# Substitutions in a minibinder against Thoeris ThsB

The starting design is a 63-residue minibinder that rests its first and third helices against ThsB, a bacterial Thoeris protein containing a TIR-like domain.

Target sequence: MADKKTVFIAFAMEDERDRDLFVGQRLNSRTPYEYTDMSVKEPYETQWKERVLARVRRSHGVIALISPSTVQAEGQLWEIECAVEEGKPLLGIFIKEQRIKPAVMGSAPCVAWTWKAVEDFIDGL

Starting design: MKPLVFNAQNGLEFVLQNGTEEERRQALAAYEAVEASVNDPKAFEAAYDRVYRLFKRVIRRLQ

The predicted pose of the binder on its target:
Amino acid sequence: MADKKTVFIAFAMEDERDRDLFVGQRLNSRTPYEYTDMSVKEPYETQWKERVLARVRRSHGVIALISPSTVQAEGQLWEIECAVEEGKPLLGIFIKEQRIKPAVMGSAPCVAWTWKAVEDFIDGL
Amino acid sequence: MKPLVFNAQNGLEFVLQNGTEEERRQALAAYEAVEASVNDPKAFEAAYDRVYRLFKRVIRRLQ
Repeated sequence: MADKKTVFIAFAMEDERDRDLFVGQRLNSRTPYEYTDMSVKEPYETQWKERVLARVRRSHGVIALISPSTVQAEGQLWEIECAVEEGKPLLGIFIKEQRIKPAVMGSAPCVAWTWKAVEDFIDGL
Repeated sequence: MKPLVFNAQNGLEFVLQNGTEEERRQALAAYEAVEASVNDPKAFEAAYDRVYRLFKRVIRRLQ
């Protein structure tokens, strides 16, 4: 009965291991959802922003994995900006000890990472 | 450091459910090292990476 939900994961490339382990939560979970590709791996700069926007538009929501790397992560900041500008449900998850919400997130919540926080977000999509 | 310990726990749980007996033992040992090193950044990084590599080994095999 549950429909699949597409969740865009916005993360800084420096945090790829953390992102991979975060996705492992889906593999341990009973909540059915799919992650969408969030990273532009190809070199053409103007095309990468358009690709990101298109993928965010097709997603049901966005989870941003926030770390000290986020402040300098142009790709991640653009991904978050897309979510805000497109009005997508957006949740920030602090994956390190810092607790500074990026200004680009606007009013979107940023919380400590828990299994429940992620499930509640996805269930509300 | 607490959020990364939780991430490492996710990796451990995946390996416990899907790994060989040896992989489960290795993942548990690596995770215990993560917990033991929360105040030692270099040791934490090494232990965290060991959990990650076991996780990647197991998930790659299941693809």

Binder helix 1 reaches from target I95, K96 and W113 across L21 to Q25 and L27. Helix 3 lays aromatic side chains around target L21 and forms salt bridges with target R17 and D20. All structures and outcomes here are computed rather than measured, so they may be mistaken. Each step alters the template, meaning the best design so far.

## I59R

Problem: What happens when arginine replaces this helix 3 isoleucine?

Solution: The variant ranks far worse and is dropped. Binder I59 packs against target L27, a hydrophobic partner that probably suits a charged side chain poorly. The variant cannot be placed reliably, so its contacts are unknown.

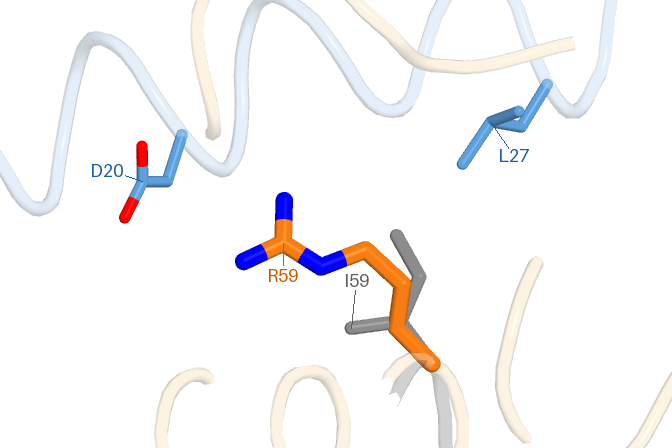
I59R overlaid on the template near target D20 and L27, with the old side chain gray, the new one orange and target residues blue. These views use one predicted model apiece and draw its polar contacts as dashes; the text goes by what most predictions agree on, which may be fewer bonds.

## N7K/Y52F

Problem: How does lysine in helix 1 fare with phenylalanine in helix 3?

Solution: Predicted affinity falls sharply, and the template stays. Binder N7 hydrogen-bonds to the backbone of target D18, and binder Y52 to target D20. The new arrangement is uncertain, though phenylalanine lacks tyrosine's bonding hydroxyl. Either substitution could contribute.

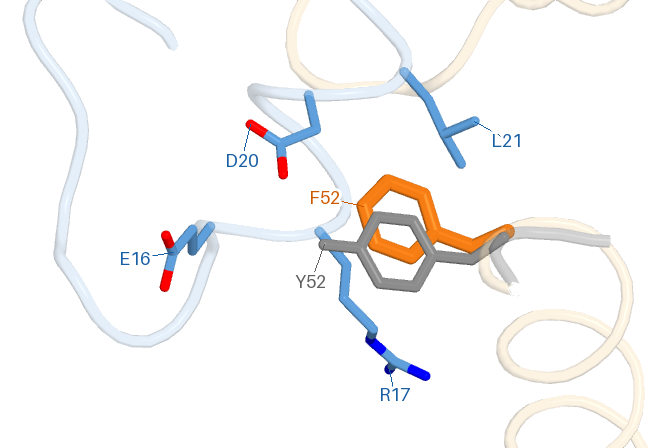
Y52F overlaid on the template near target E16, R17, D20 and L21.

## F6E/Y52F

Problem: What if Y52F comes with glutamate in helix 1?

Solution: This pair is inferior by the score and is discarded. Binder F6 lies against target W113, T114 and W115, packing that glutamate probably cannot supply. No dependable structure emerges, and neither substitution is isolated.

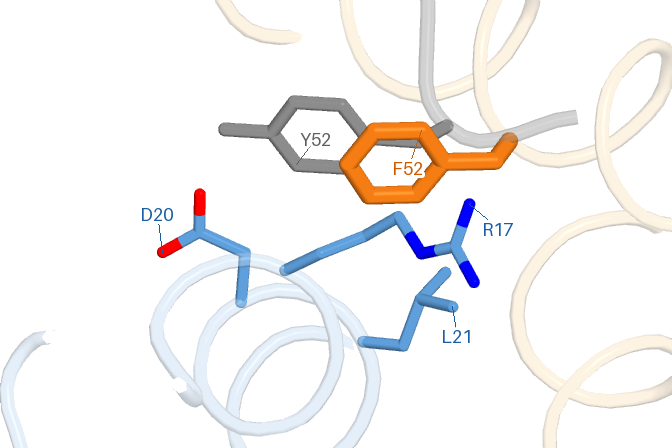
Y52F beside target R17, D20 and L21.

## Y48F/Y52K

Problem: What follows from replacing both these helix 3 tyrosines?

Solution: The modelled interface deteriorates, so both tyrosines remain. They pack against target R17 and L21, with binder Y48 hydrogen-bonding to target D18 and binder Y52 to target D20. Disturbing either bond could matter, but the new contacts are unresolved.

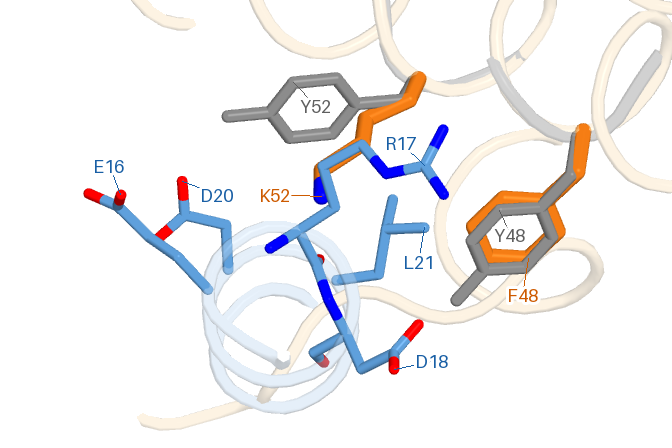
Y48F/Y52K overlaid on the template near target R17, D18, D20 and L21.

## L4Y/F6R/E45Y

Problem: How does this combination across helices 1 and 3 compare?

Solution: It ranks worse and is set aside. In the template, L4 touches target K96, F6 covers the target tryptophans, and E45 pairs with target R17. With the variant's placement unclear, altered packing cannot be separated from the lost negative charge.

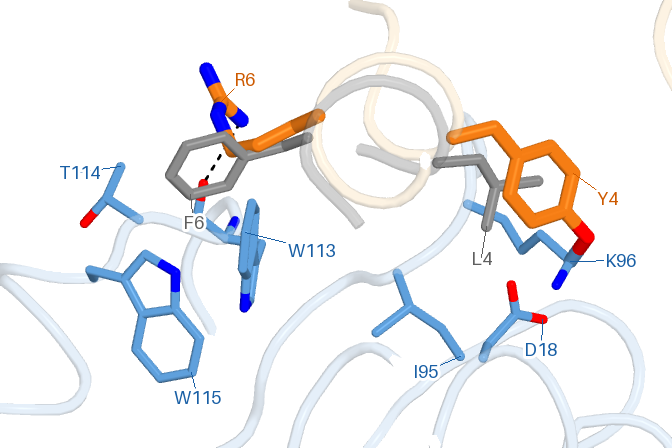
L4Y/F6R beside target I95, K96, W113 and W115.

## F14E

Problem: What does glutamate do in place of this helix 1 ring?

Solution: It is predicted to impair binding and is not kept. Binder F14 rests on target L27. Glutamate's position is uncertain, but as with I59R, a charge probably makes a poor partner for leucine.

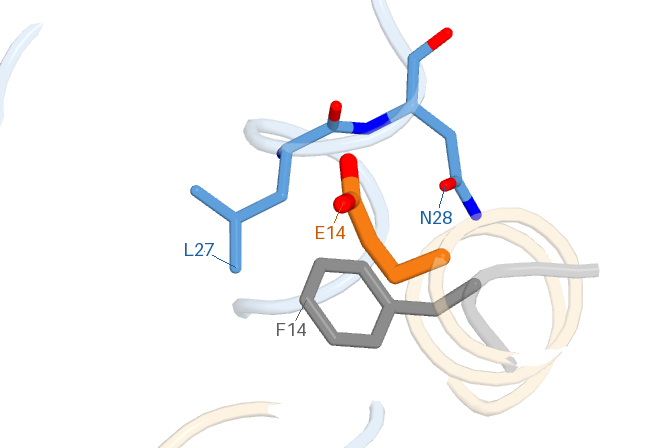
F14E overlaid on the template near target L27 and N28.

## D49E

Problem: What comes of lengthening this helix 3 acid?

Solution: The rank is essentially unchanged, and the template keeps D49. Both acids form a salt bridge with target R17, suggesting that this flexible pairing tolerates extra length.

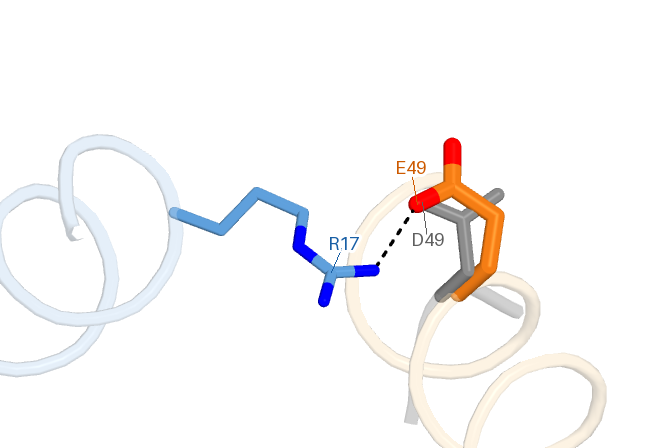
D49E beside target R17.

## N10D/F14H/D49E

Problem: What if two helix 1 substitutions accompany D49E?

Solution: The modelled interface deteriorates badly, and the template stands. Binder N10 touches target Q25 and W113, and binder F14 touches target L27; the replacements have no trustworthy placement. Since D49E alone is neutral, suspicion falls on the new charge, the more polar ring, or both.

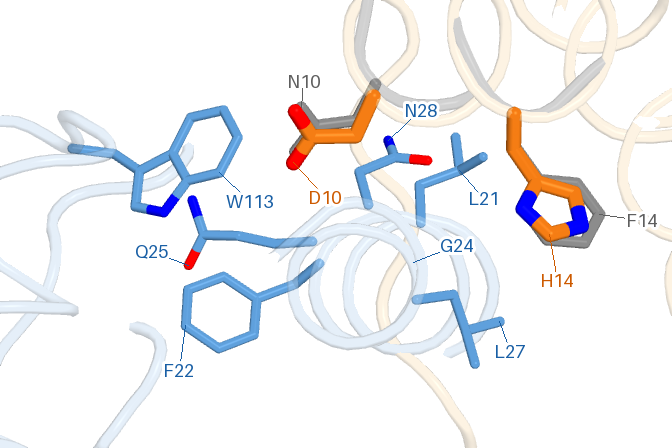
N10D/F14H overlaid on the template near target Q25, L27 and W113.

## Y52Q

Problem: How does glutamine compare with this helix 3 tyrosine?

Solution: It is far inferior by the score and is dropped. Besides bonding to target D20, binder Y52 packs against target R17, D20 and L21. Glutamine's contacts are undetermined; it can donate a hydrogen bond but probably cannot replace the ring's packing.

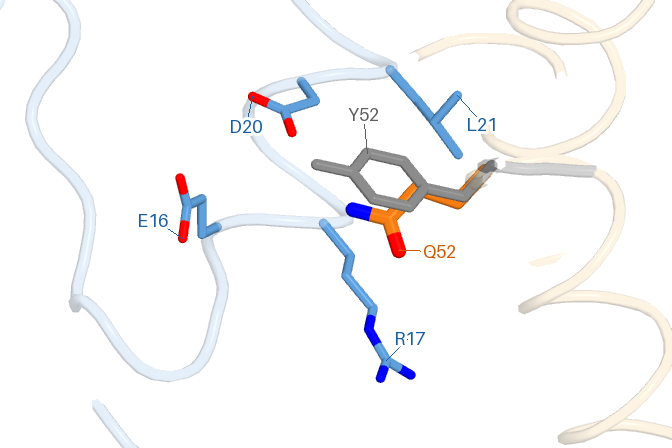
Y52Q beside target E16, R17, D20 and L21.

## E13A/E45Q/Y52E

Problem: What results from removing two acids and adding another?

Solution: Predicted affinity falls steeply, so none is retained. Binder E13 only grazes target N28, E45Q removes a charge paired with target R17, and Y52E puts an acid near target D20. Repulsion is plausible, but there is no reliable structure or isolated substitution to confirm it.

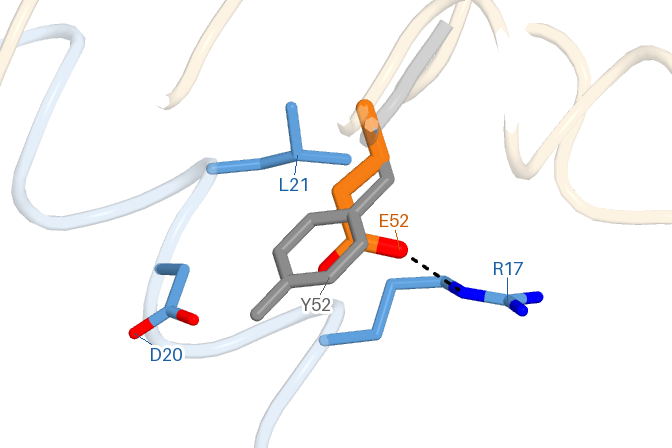
Y52E beside target R17, D20 and L21.

## Y52L

Problem: How does leucine fare at the same helix 3 position?

Solution: The design ranks worse, and tyrosine stays. Leucine might preserve some packing on target L21, although its placement is unsettled, but its side chain cannot hydrogen-bond to target D20.

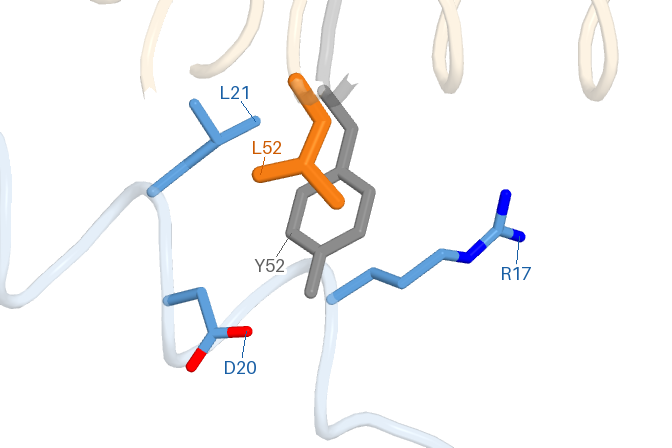
Y52L beside target R17, D20 and L21.

## N7K

Problem: What does this helix 1 lysine do alone?

Solution: Predicted affinity falls, leaving the template unchanged. Binder N7 sits against target L21 and W113, where burying a charge may be costly; lysine's own contacts are unknown. The larger fall with N7K/Y52F suggests that losing the hydroxyl also hurts.

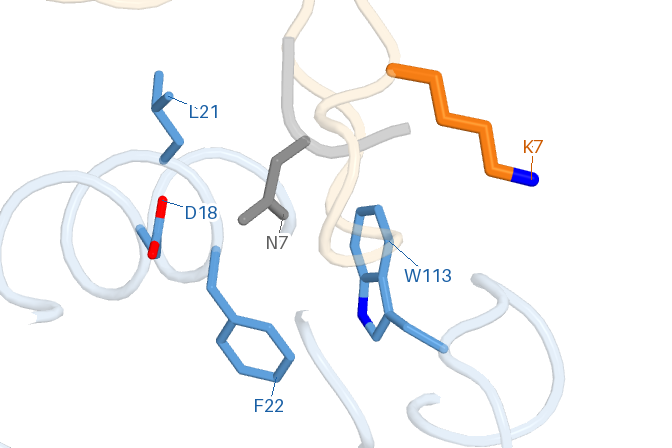
N7K overlaid on the template near target D18, L21, F22 and W113.

## N10H

Problem: What is the effect of histidine at this helix 1 site?

Solution: Predicted affinity holds about level, and N10 stays. Histidine keeps the packing on target Q25, adds a backbone hydrogen bond to it, and trades target W113 for packing and a hydrogen bond with W115. The new bonds bring no evident net gain.

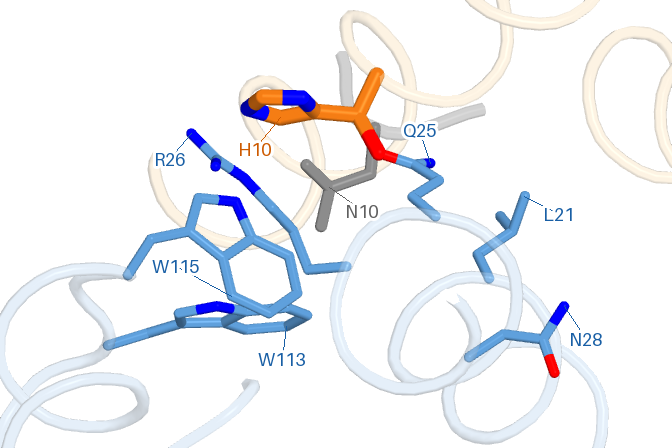
N10H beside target Q25, W113 and W115.

## N7F

Problem: What does phenylalanine do in place of this helix 1 asparagine?

Solution: The modelled interface improves, and N7F enters the template. The hydrogen bond to target D18 goes, but the ring packs against target D18, L21, F22, I95 and W113, apparently filling a hydrophobic pocket. Elsewhere, binder N10 gains a bond to the target L21 backbone, binder F14 and N18 reach target Q25, and binder P3 leaves target K96.

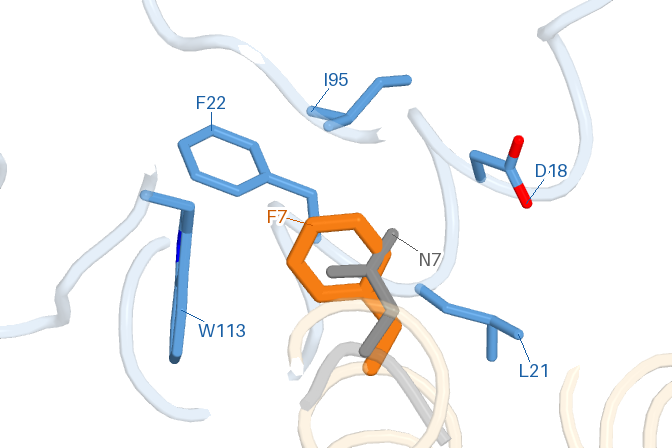
N7F beside target D18, L21, F22, I95 and W113.

## Q17V/Y52H

Problem: How does valine in helix 1 fare with histidine in helix 3?

Solution: The pair ranks far better, and both are carried forward. Binder V17 still packs on target Q25, though hydrogen bonds to it from binder Q17 and N18 disappear. Binder H52 preserves tyrosine's packing and its bond to target D20, while binder F7 gains target W115. A ring with a hydrogen-bond donor seems to suit position 52, but the contacts do not explain so large a gain, and neither substitution earns sole credit.

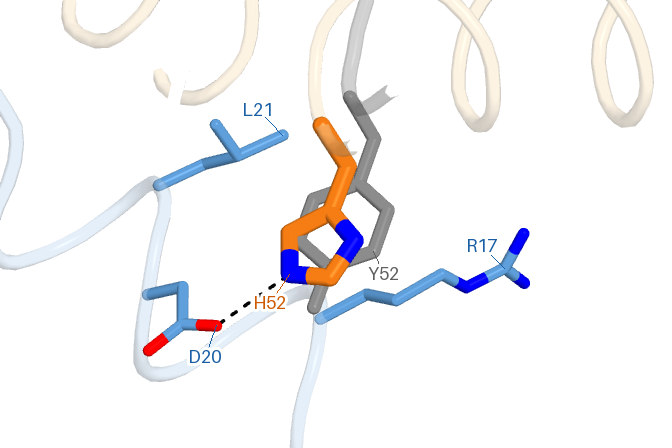
Y52H beside target R17, D20 and L21.

## F7H

Problem: What happens when histidine replaces this helix 1 phenylalanine?

Solution: The substitution is predicted to impair binding severely, so F7 remains. Histidine cannot be positioned with confidence; its smaller, polar ring probably fits poorly among target L21, F22, I95, W113 and W115.

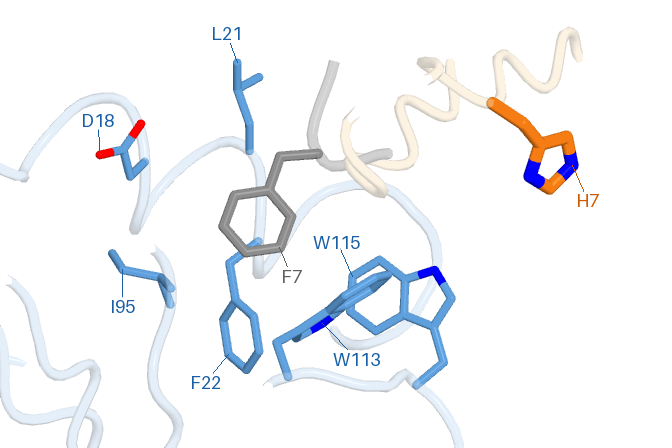
F7H overlaid on the template near target L21, F22, I95, W113 and W115.

## N10Q

Problem: What comes of lengthening this helix 1 amide?

Solution: The result ranks far worse and is discarded. In the current template, N10 hydrogen-bonds to the backbone of target L21, F22, V23, Q25 and R26. Glutamine merely brushes target L21 and Q25, and binder F7 loses target W115. The extra methylene probably pushes the amide out of register.

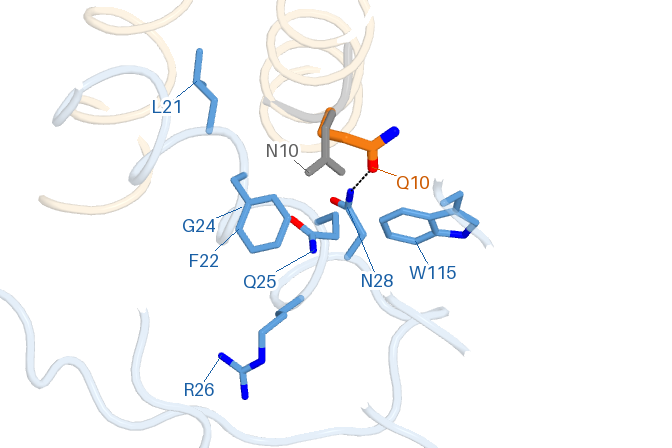
N10Q beside target L21, F22, Q25, R26 and W115.

## P3E/Q26E/N39D

Problem: How do acids in helix 1, helix 2 and a loop compare?

Solution: Predicted affinity rises, and the variant becomes the template. Binder E3 keeps proline's packing on target I95 and W113 and adds a hydrogen bond to the target K96 backbone. Binder Y48 gains packing on target D18. The new bond may help, but binder E26 and D39 could contribute indirectly despite making no lasting target contact.

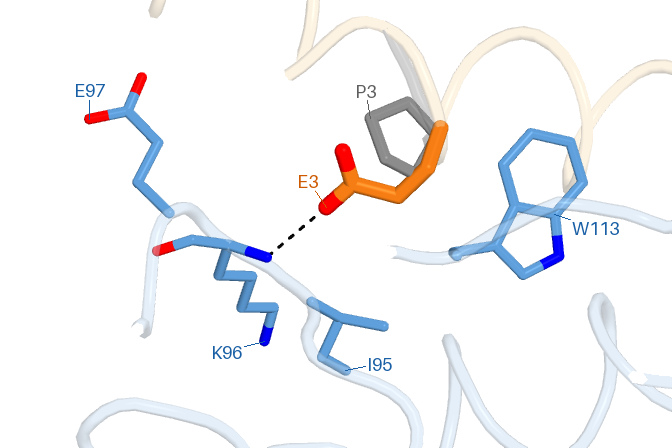
P3E beside target I95, K96, E97 and W113.

## The design with P3E/N7F/Q17V/Q26E/N39D/Y52H

This is the best design overall, ranking far better than the start, with a confidently predicted interface.

Final design: MKELVFFAQNGLEFVLVNGTEEERREALAAYEAVEASVDDPKAFEAAYDRVHRLFKRVIRRLQ

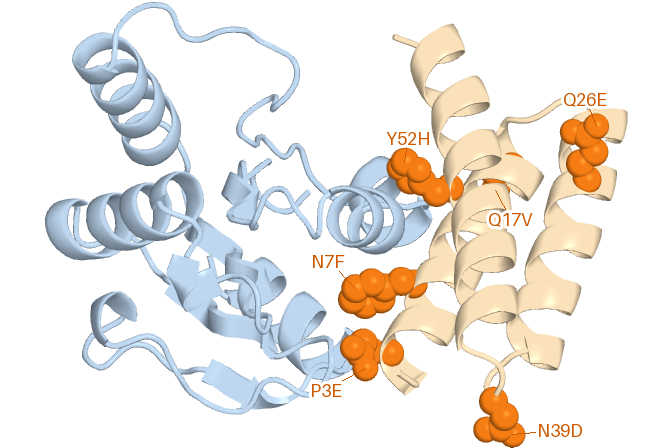
The whole final complex, with the target pale blue, the binder pale orange and side chains that differ from the start as orange spheres.

## What ThsB wants from a binder

On binder helix 1, the predictions favor phenylalanine at 7 for the hydrophobic pocket and asparagine at 10 for the target backbone, with histidine tolerated at 10 in the starting design. They also favor keeping phenylalanines at 6 and 14. Binder E3 and V17 are supported only within combinations.

On helix 3, they favor hydrogen-bonding rings: tyrosine at 48 for target D18, and histidine or tyrosine at 52 for target D20. Around these, the best design retains acids at 45 and 49 facing target R17, F55 against target L21, and K56 paired with target D20.

The predictions argue against charges at binder positions 14 and 59, lysine or histidine at 7, glutamine at 10, and side chains without a ring at 52.